# Substitutions in a minibinder against a phage head-tail connector protein

The target is the phage gp6-like head-tail connector protein.

Target sequence: MTRDDLLTLLQADLNLLMPDETRLAQLNHLLDSAVQFITREGVVLTSPYSVEDGQLIIMYAAYLFRKRATDEGMPRMLRWTLNNRIFGKKAGTENAT

Starting binder sequence: SEEEERRRSLYRLLYNLFRNTNPFSLKRVVAILLRHIRSDEEFEIIIEALRKVVEEEGEKDPRKKRAVEEAIEEVERERRRRQ

Backbone model:
Amino acid sequence: MTRDDLLTLLQADLNLLMPDETRLAQLNHLLDSAVQFITREGVVLTSPYSVEDGQLIIMYAAYLFRKRATDEGMPRMLRWTLNNRIFGKKAGTENAT
Amino acid sequence: SEEEERRRSLYRLLYNLFRNTNPFSLKRVVAILLRHIRSDEEFEIIIEALRKVVEEEGEKDPRKKRAVEEAIEEVERERRRRQ
């Protein structure tokens, strides 16, 4: 998935029909931040992103966007998805070599 | 199994996306996803997630229901075309 694909899907998730250039720059920054936070937690992300990895990035970026408007913690589904990637990788899909 | 967990994870991610997507953007969102999926299983997961949105929210939002049903037909049409 391309950067433009991620940006379009993020706008759709946030219900932003016609963001101006400032909002688009903010969304691009949130996508970059999402990749950094996901990677820092131990999830490996390789560009070009798969649909699955792209959706994880979008969900994290949407969380970052929404938390600015509220004082809510990370959504339970996002936390479970991250944990499955971290622990599932170590337990079953990790390259043993 | 690890494959079943990946399937469920992708399903939940797509359901969340489709649930949040307004009716006007849904066709474009699906078109983007269809460019990147490669297996029949991924077609099934997208369709299942779209159907779940109709089940959970279709009565509350008839415009969303129509948009999701149209998106399902588009996904099914593309699935048939690739066979």

Every structure and every change in binding described here comes from computation, not from measurement.

## 1. What does E5A do in the first helix?

E5A leaves predicted binding about the same. Neither the glutamate nor the alanine makes a lasting contact with the target in this pose, so there appears to be little to lose. The starting design remains the reference, the best design so far.

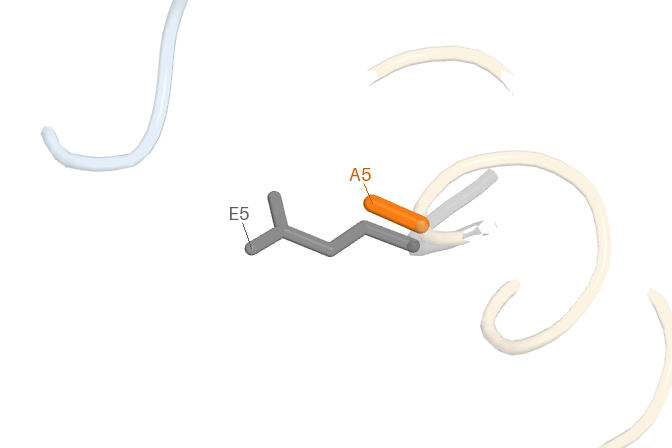
E5A, with the old side chain in gray and the new one in orange; target residues, blue in close-ups, are too distant to be drawn here. In every panel, a dashed line is a polar contact in that particular model; the text goes by what most predictions agree on, which may be fewer bonds.

## 2. How does R35K compare with arginine?

R35K is about level with the reference by the score and is not kept. In the binder's second helix, R35 forms a salt bridge with target D5, and lysine forms one too. Either positively charged side chain seems to suit this aspartate.

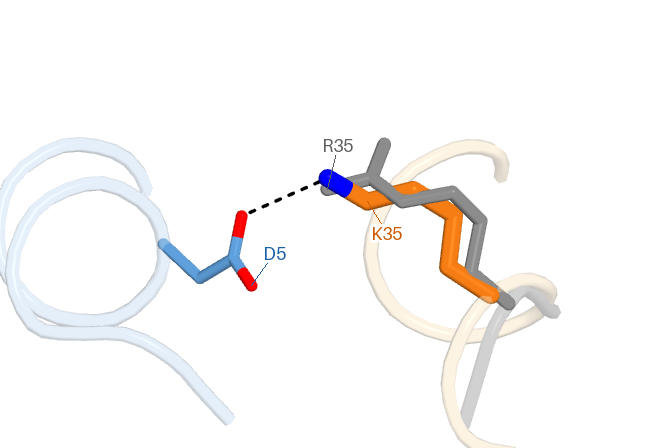
R35K beside target D5.

## 3. What follows from L33S in the second helix?

L33S is predicted to impair binding severely and is dropped. The leucine only grazes target M1, L9, V51 and Q55, yet with serine the binder cannot be placed reliably. A small polar group may be unable to support the hydrophobic packing that holds this helix in position.

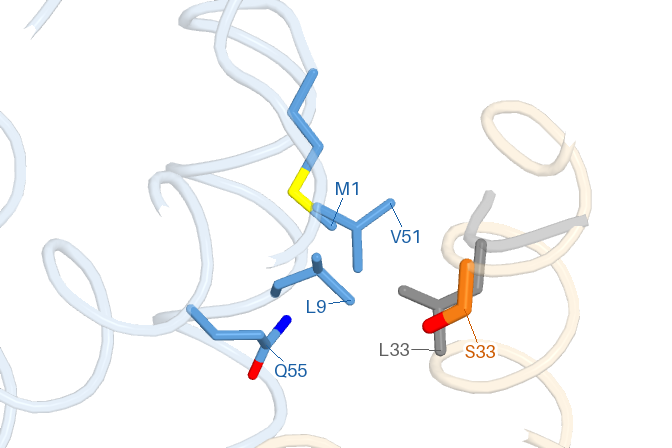
L33S with target M1, L9, V51 and Q55.

## 4. What happens with S9A/N16W?

The S9A/N16W design is predicted to bind more weakly, so the reference stands. In the first helix, binder S9 lightly touches target E52 and T81, while binder N16 rests against target M77. The variant has no dependable pose. Tryptophan's bulk or the missing serine hydroxyl could be responsible, but the two cannot be separated.

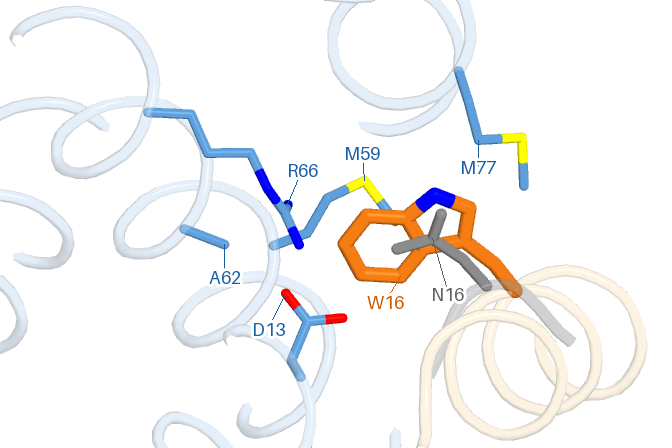
N16W among target D13, M59, A62, R66 and M77.

## 5. How does the loop respond to T21R?

T21R is far inferior by the score and is discarded. Binder T21, in the loop after the first helix, brushes target A12 and D13. Arginine might look like a partner for that aspartate, but no convincing complex emerges. Its long side chain may not fit where the loop meets the target.

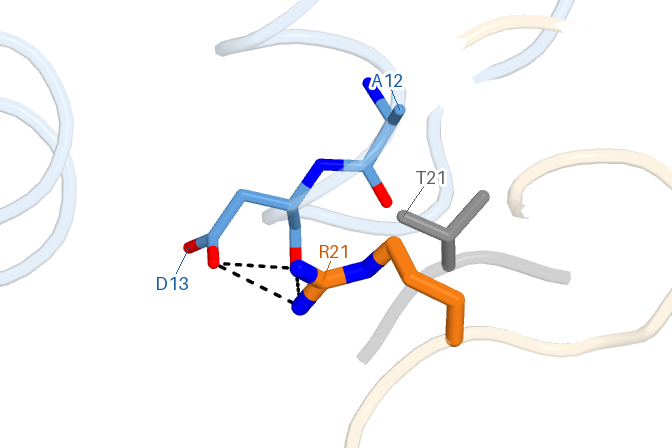
T21R next to target A12 and D13.

## 6. What does L10V/T21Y change?

L10V/T21Y is predicted to impair binding, and neither substitution is retained. Binder L10 lies against target E52 from the first helix, and binder T21 skims target A12 and D13. The variant's placement is too uncertain to assign contacts. A second large residue at position 21 is consistent with limited room there, although shortening L10 could also matter.

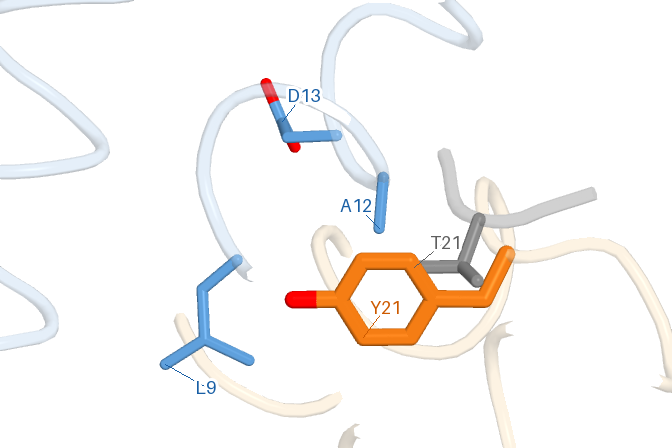
T21Y with target L9, A12 and D13.

## 7. What is the effect of R28Q?

With R28Q, predicted binding is essentially unchanged, and the reference keeps its arginine. Both side chains lean on target T8 from the second helix. That contact apparently does not need a positive charge.

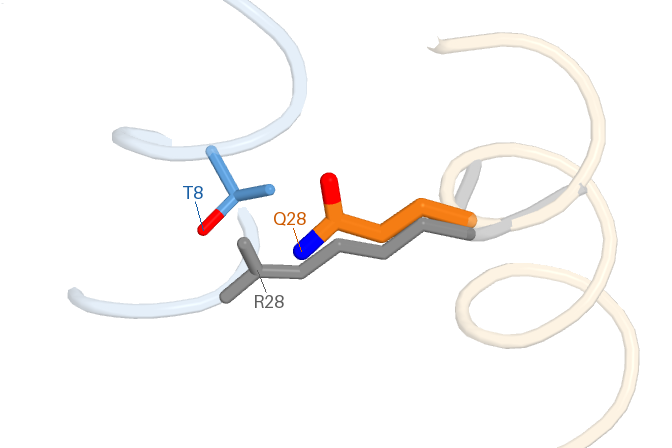
R28Q beside target T8.

## 8. What does F18P do late in the first helix?

F18P is predicted to improve binding, and this design becomes the reference. Neither residue has a steady contact with the target, but the binder shifts its pose. Binder E5 now sits against target E52 and R85, and binder R6 against target V51. Meanwhile, binder L10 leaves target E52, and binder L13 leaves target M59 and T81.

Proline restricts the backbone and lacks the amide hydrogen that a helix normally uses. Near the helix's end it may alter the path into the loop, which would make the benefit indirect.

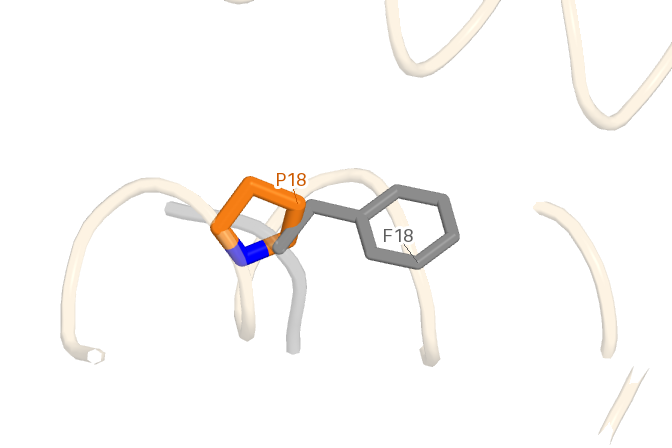
F18P, with the old binder laid onto the new pose and no target residue near enough to draw.

## 9. How does I32L compare with isoleucine?

I32L is inferior by the score, so isoleucine stays. Both isomers nestle against target D5, T8 and L9 from the second helix, and the variant even adds a hydrogen bond from binder T21 to the backbone of target A12. The contacts do not explain the loss.

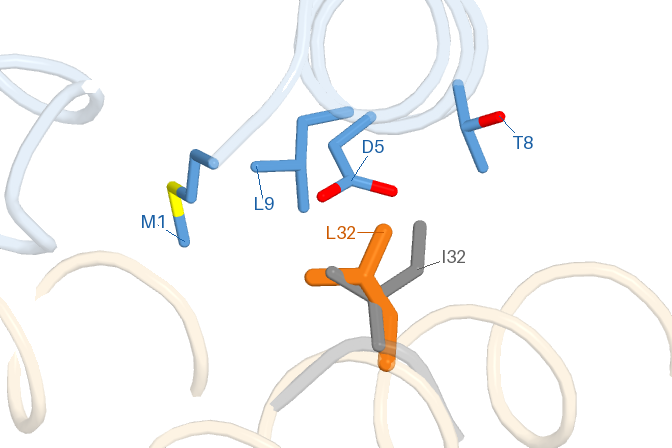
I32L with target M1, D5, T8 and L9.

## 10. How does L13I compare with leucine?

The L13I design is predicted to bind more tightly and takes over as the reference. This first-helix position keeps its contact with target Q55, while binder S25 gains one with target A12. Moving the side chain's branch closer to the backbone may adjust how the helices sit, though the local contact offers no clear explanation.

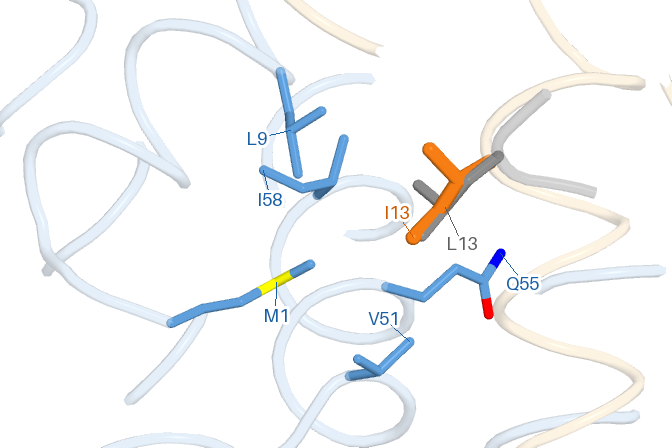
L13I among target M1, L9, V51, Q55 and I58.

## 11. What comes of S9G?

Much weaker binding is predicted for S9G, which is set aside. In the current reference, binder S9 fits against target V51, E52 and Q55. Glycine only grazes V51 and Q55, and binder E5 loses its packing and salt bridge with target R85. Removing the side chain probably leaves a gap, and glycine's flexibility may also loosen the first helix.

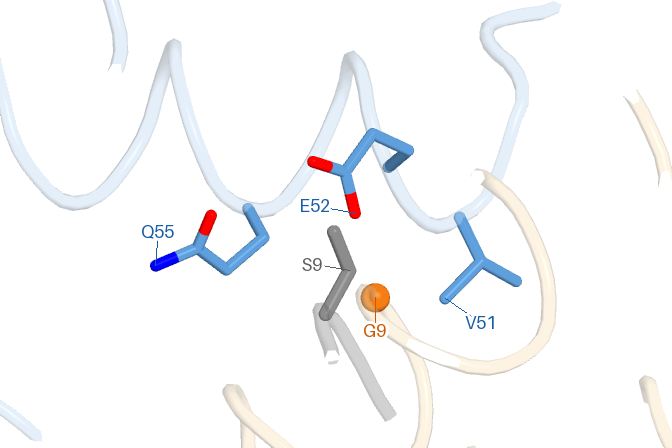
S9G facing target V51, E52 and Q55.

## 12. What does N20T do just before the loop?

N20T is predicted to impair binding greatly, so the reference is unchanged. Binder N20 hydrogen-bonds to target N15 through both its backbone and its side chain, whereas the threonine variant has no trustworthy pose. Threonine is also polar, but its shorter, branched side chain probably cannot reproduce the reach and geometry of the amide.

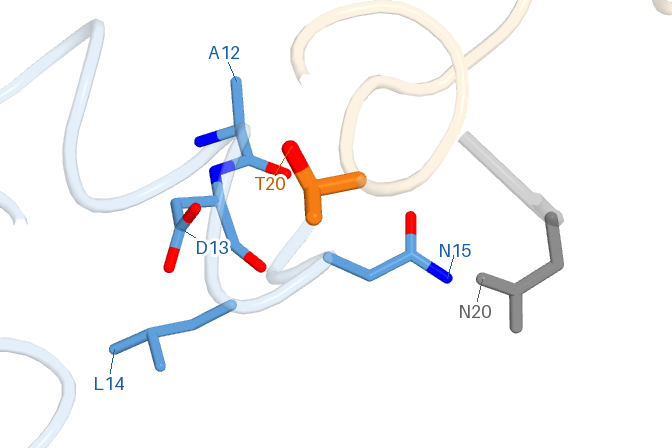
N20T, laid onto the earlier design's pose, with target A12, D13, L14 and N15.

## 13. How does R6I/R8P fare?

By the score, R6I/R8P is far inferior, and both arginines stay. Isoleucine preserves binder R6's contact with target V51, but proline gives up binder R8's contact with target W80. Binder E5 also loses its hold on target E52 and R85, including the salt bridge to R85. A proline this deep in the first helix may distort it, although neither substitution is tested alone.

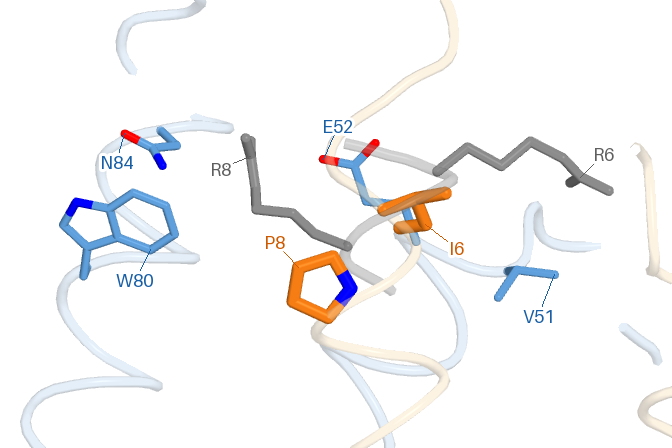
R6I/R8P with target V51, E52, W80 and N84.

## 14. What results from I13L/L50M?

I13L/L50M is superior by the score and becomes the reference. Binder position 13 still meets target Q55, while position 50, in the third helix, has no persistent target contact before or after. Binder N20 gains packing and a hydrogen bond with target D13 and loses its backbone bond to target N15. Binder T21 gains a hydrogen bond to the backbone of target A12.

Restoring leucine makes this design identical to design 8 except for L50M. Since it outranks a design that itself beat design 8, methionine appears to help, perhaps through packing within the binder.

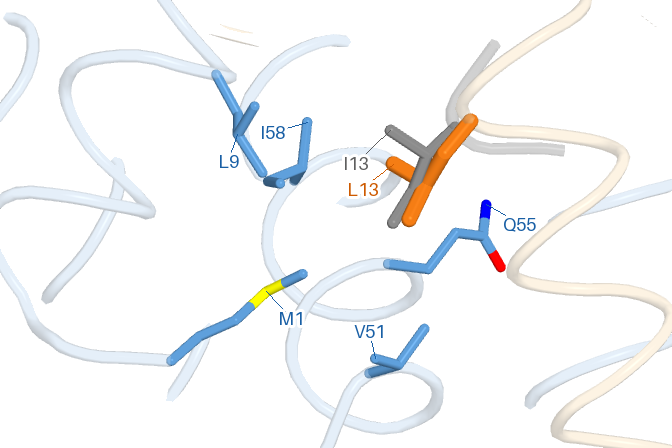
I13L among target M1, L9, V51, Q55 and I58.

## 15. What does H36G do in the second helix?

The H36G design is predicted to bind far more weakly and is not carried forward. The histidine lies against target M1 and V51, and glycine holds neither. Binder N20 also loses its contacts with target D13, and a new contact between binder N22 and target L17 does not compensate. The ring may help seat the binder, with effects reaching well beyond its neighbours.

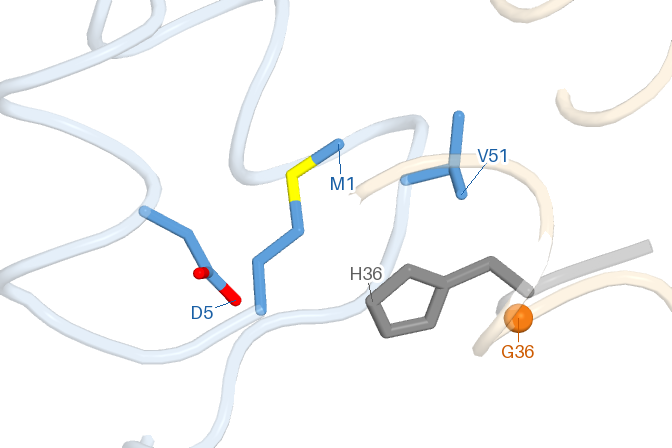
H36G with target M1, D5 and V51.

## 16. How does the interface respond to L13W?

L13W is predicted to impair binding sharply, so leucine remains. Tryptophan keeps the contact with target Q55 and reaches target I58 and M59. Hydrogen bonds also appear from binder S9 to target Q55 and from binder H36 to target D5. However, binder S9 no longer packs against target V51 and E52, and binder E5 also leaves E52. The large ring seems to win its contacts by displacing the first helix from a more favorable position.

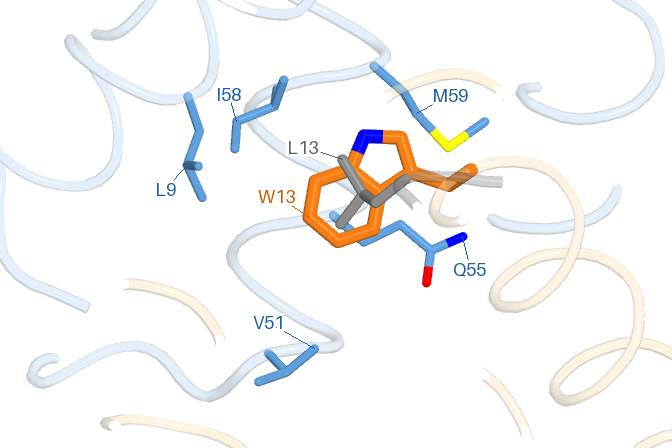
L13W, with the old binder laid onto the new pose, among target L9, V51, Q55, I58 and M59.

## 17. What happens with N20A/F24Y?

N20A/F24Y is far inferior by the score and is rejected. Binder N20 packs against and hydrogen-bonds to target D13, whereas alanine merely brushes target A12 and N15. In the second helix, tyrosine keeps binder F24's contact with target L17. Elsewhere, binder R8 leaves target W80, and hydrogen bonds disappear from binder R12 to target T81 and from binder T21 to target A12. Losing the amide is the likelier cause, given N20T, but a contribution from tyrosine cannot be excluded.

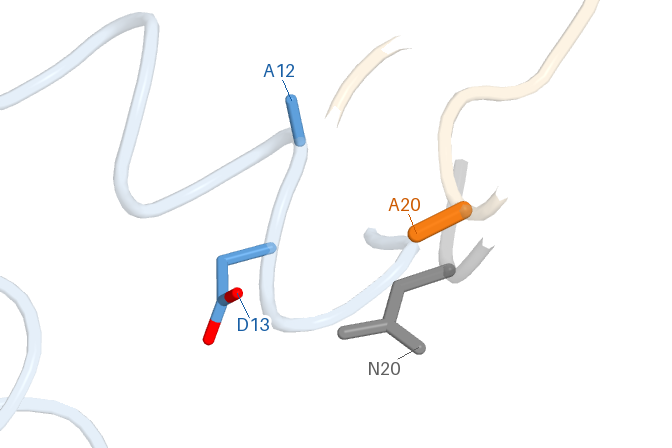
N20A beside target A12 and D13.

## What does this target want from a binder?

The best design overall is design 14, which differs from the start by F18P/L50M. It is predicted to bind much more tightly than the starting binder, and its interface is modelled with confidence.

Final binder sequence: SEEEERRRSLYRLLYNLPRNTNPFSLKRVVAILLRHIRSDEEFEIIIEAMRKVVEEEGEKDPRKKRAVEEAIEEVERERRRRQ

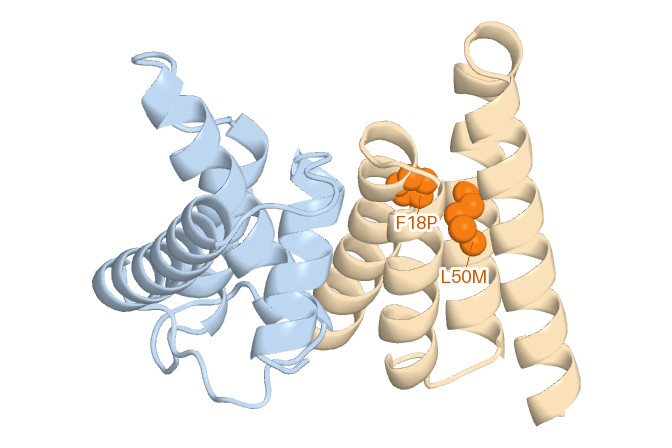
The whole final complex, with the target in pale blue, the binder in pale orange and the F18P/L50M side chains as orange spheres.

The predictions favor an interface built from the binder's first two helices and the loop between them. In the first helix, they favor a small side chain at position 9, with serine fitting against target V51, E52 and Q55, and a medium-sized aliphatic residue, leucine or isoleucine, at position 13 against target Q55. Around these, binder E5 meets target E52 and R85, binder R8 lies on target W80, binder R12 hydrogen-bonds to target T81, and binder L17 covers target L9 and D13.

Around the loop, the models favor compact polar residues. Binder N20, T21 and N22 form hydrogen bonds to target D13, the A12 backbone and N15, respectively. In the second helix, they favor isoleucine at 32 against target D5, T8 and L9, leucine at 33, and histidine at 36 against target M1 and V51. Binder position 35 can pair with target D5 through arginine or lysine, and position 28 accepts arginine or glutamine. Binder P18 and M50 appear to help without steadily touching the target.

The predictions argue against glycine at binder positions 9 and 36, tryptophan at 13, threonine at 20, arginine at 21, leucine at 32 and serine at 33. Proline at 8, tryptophan at 16, alanine at 20 and tyrosine at 21 are also suspect, though each appears only alongside another substitution. Overall, the models favor side chains that keep both helices seated over bulkier ones that reach more of the target.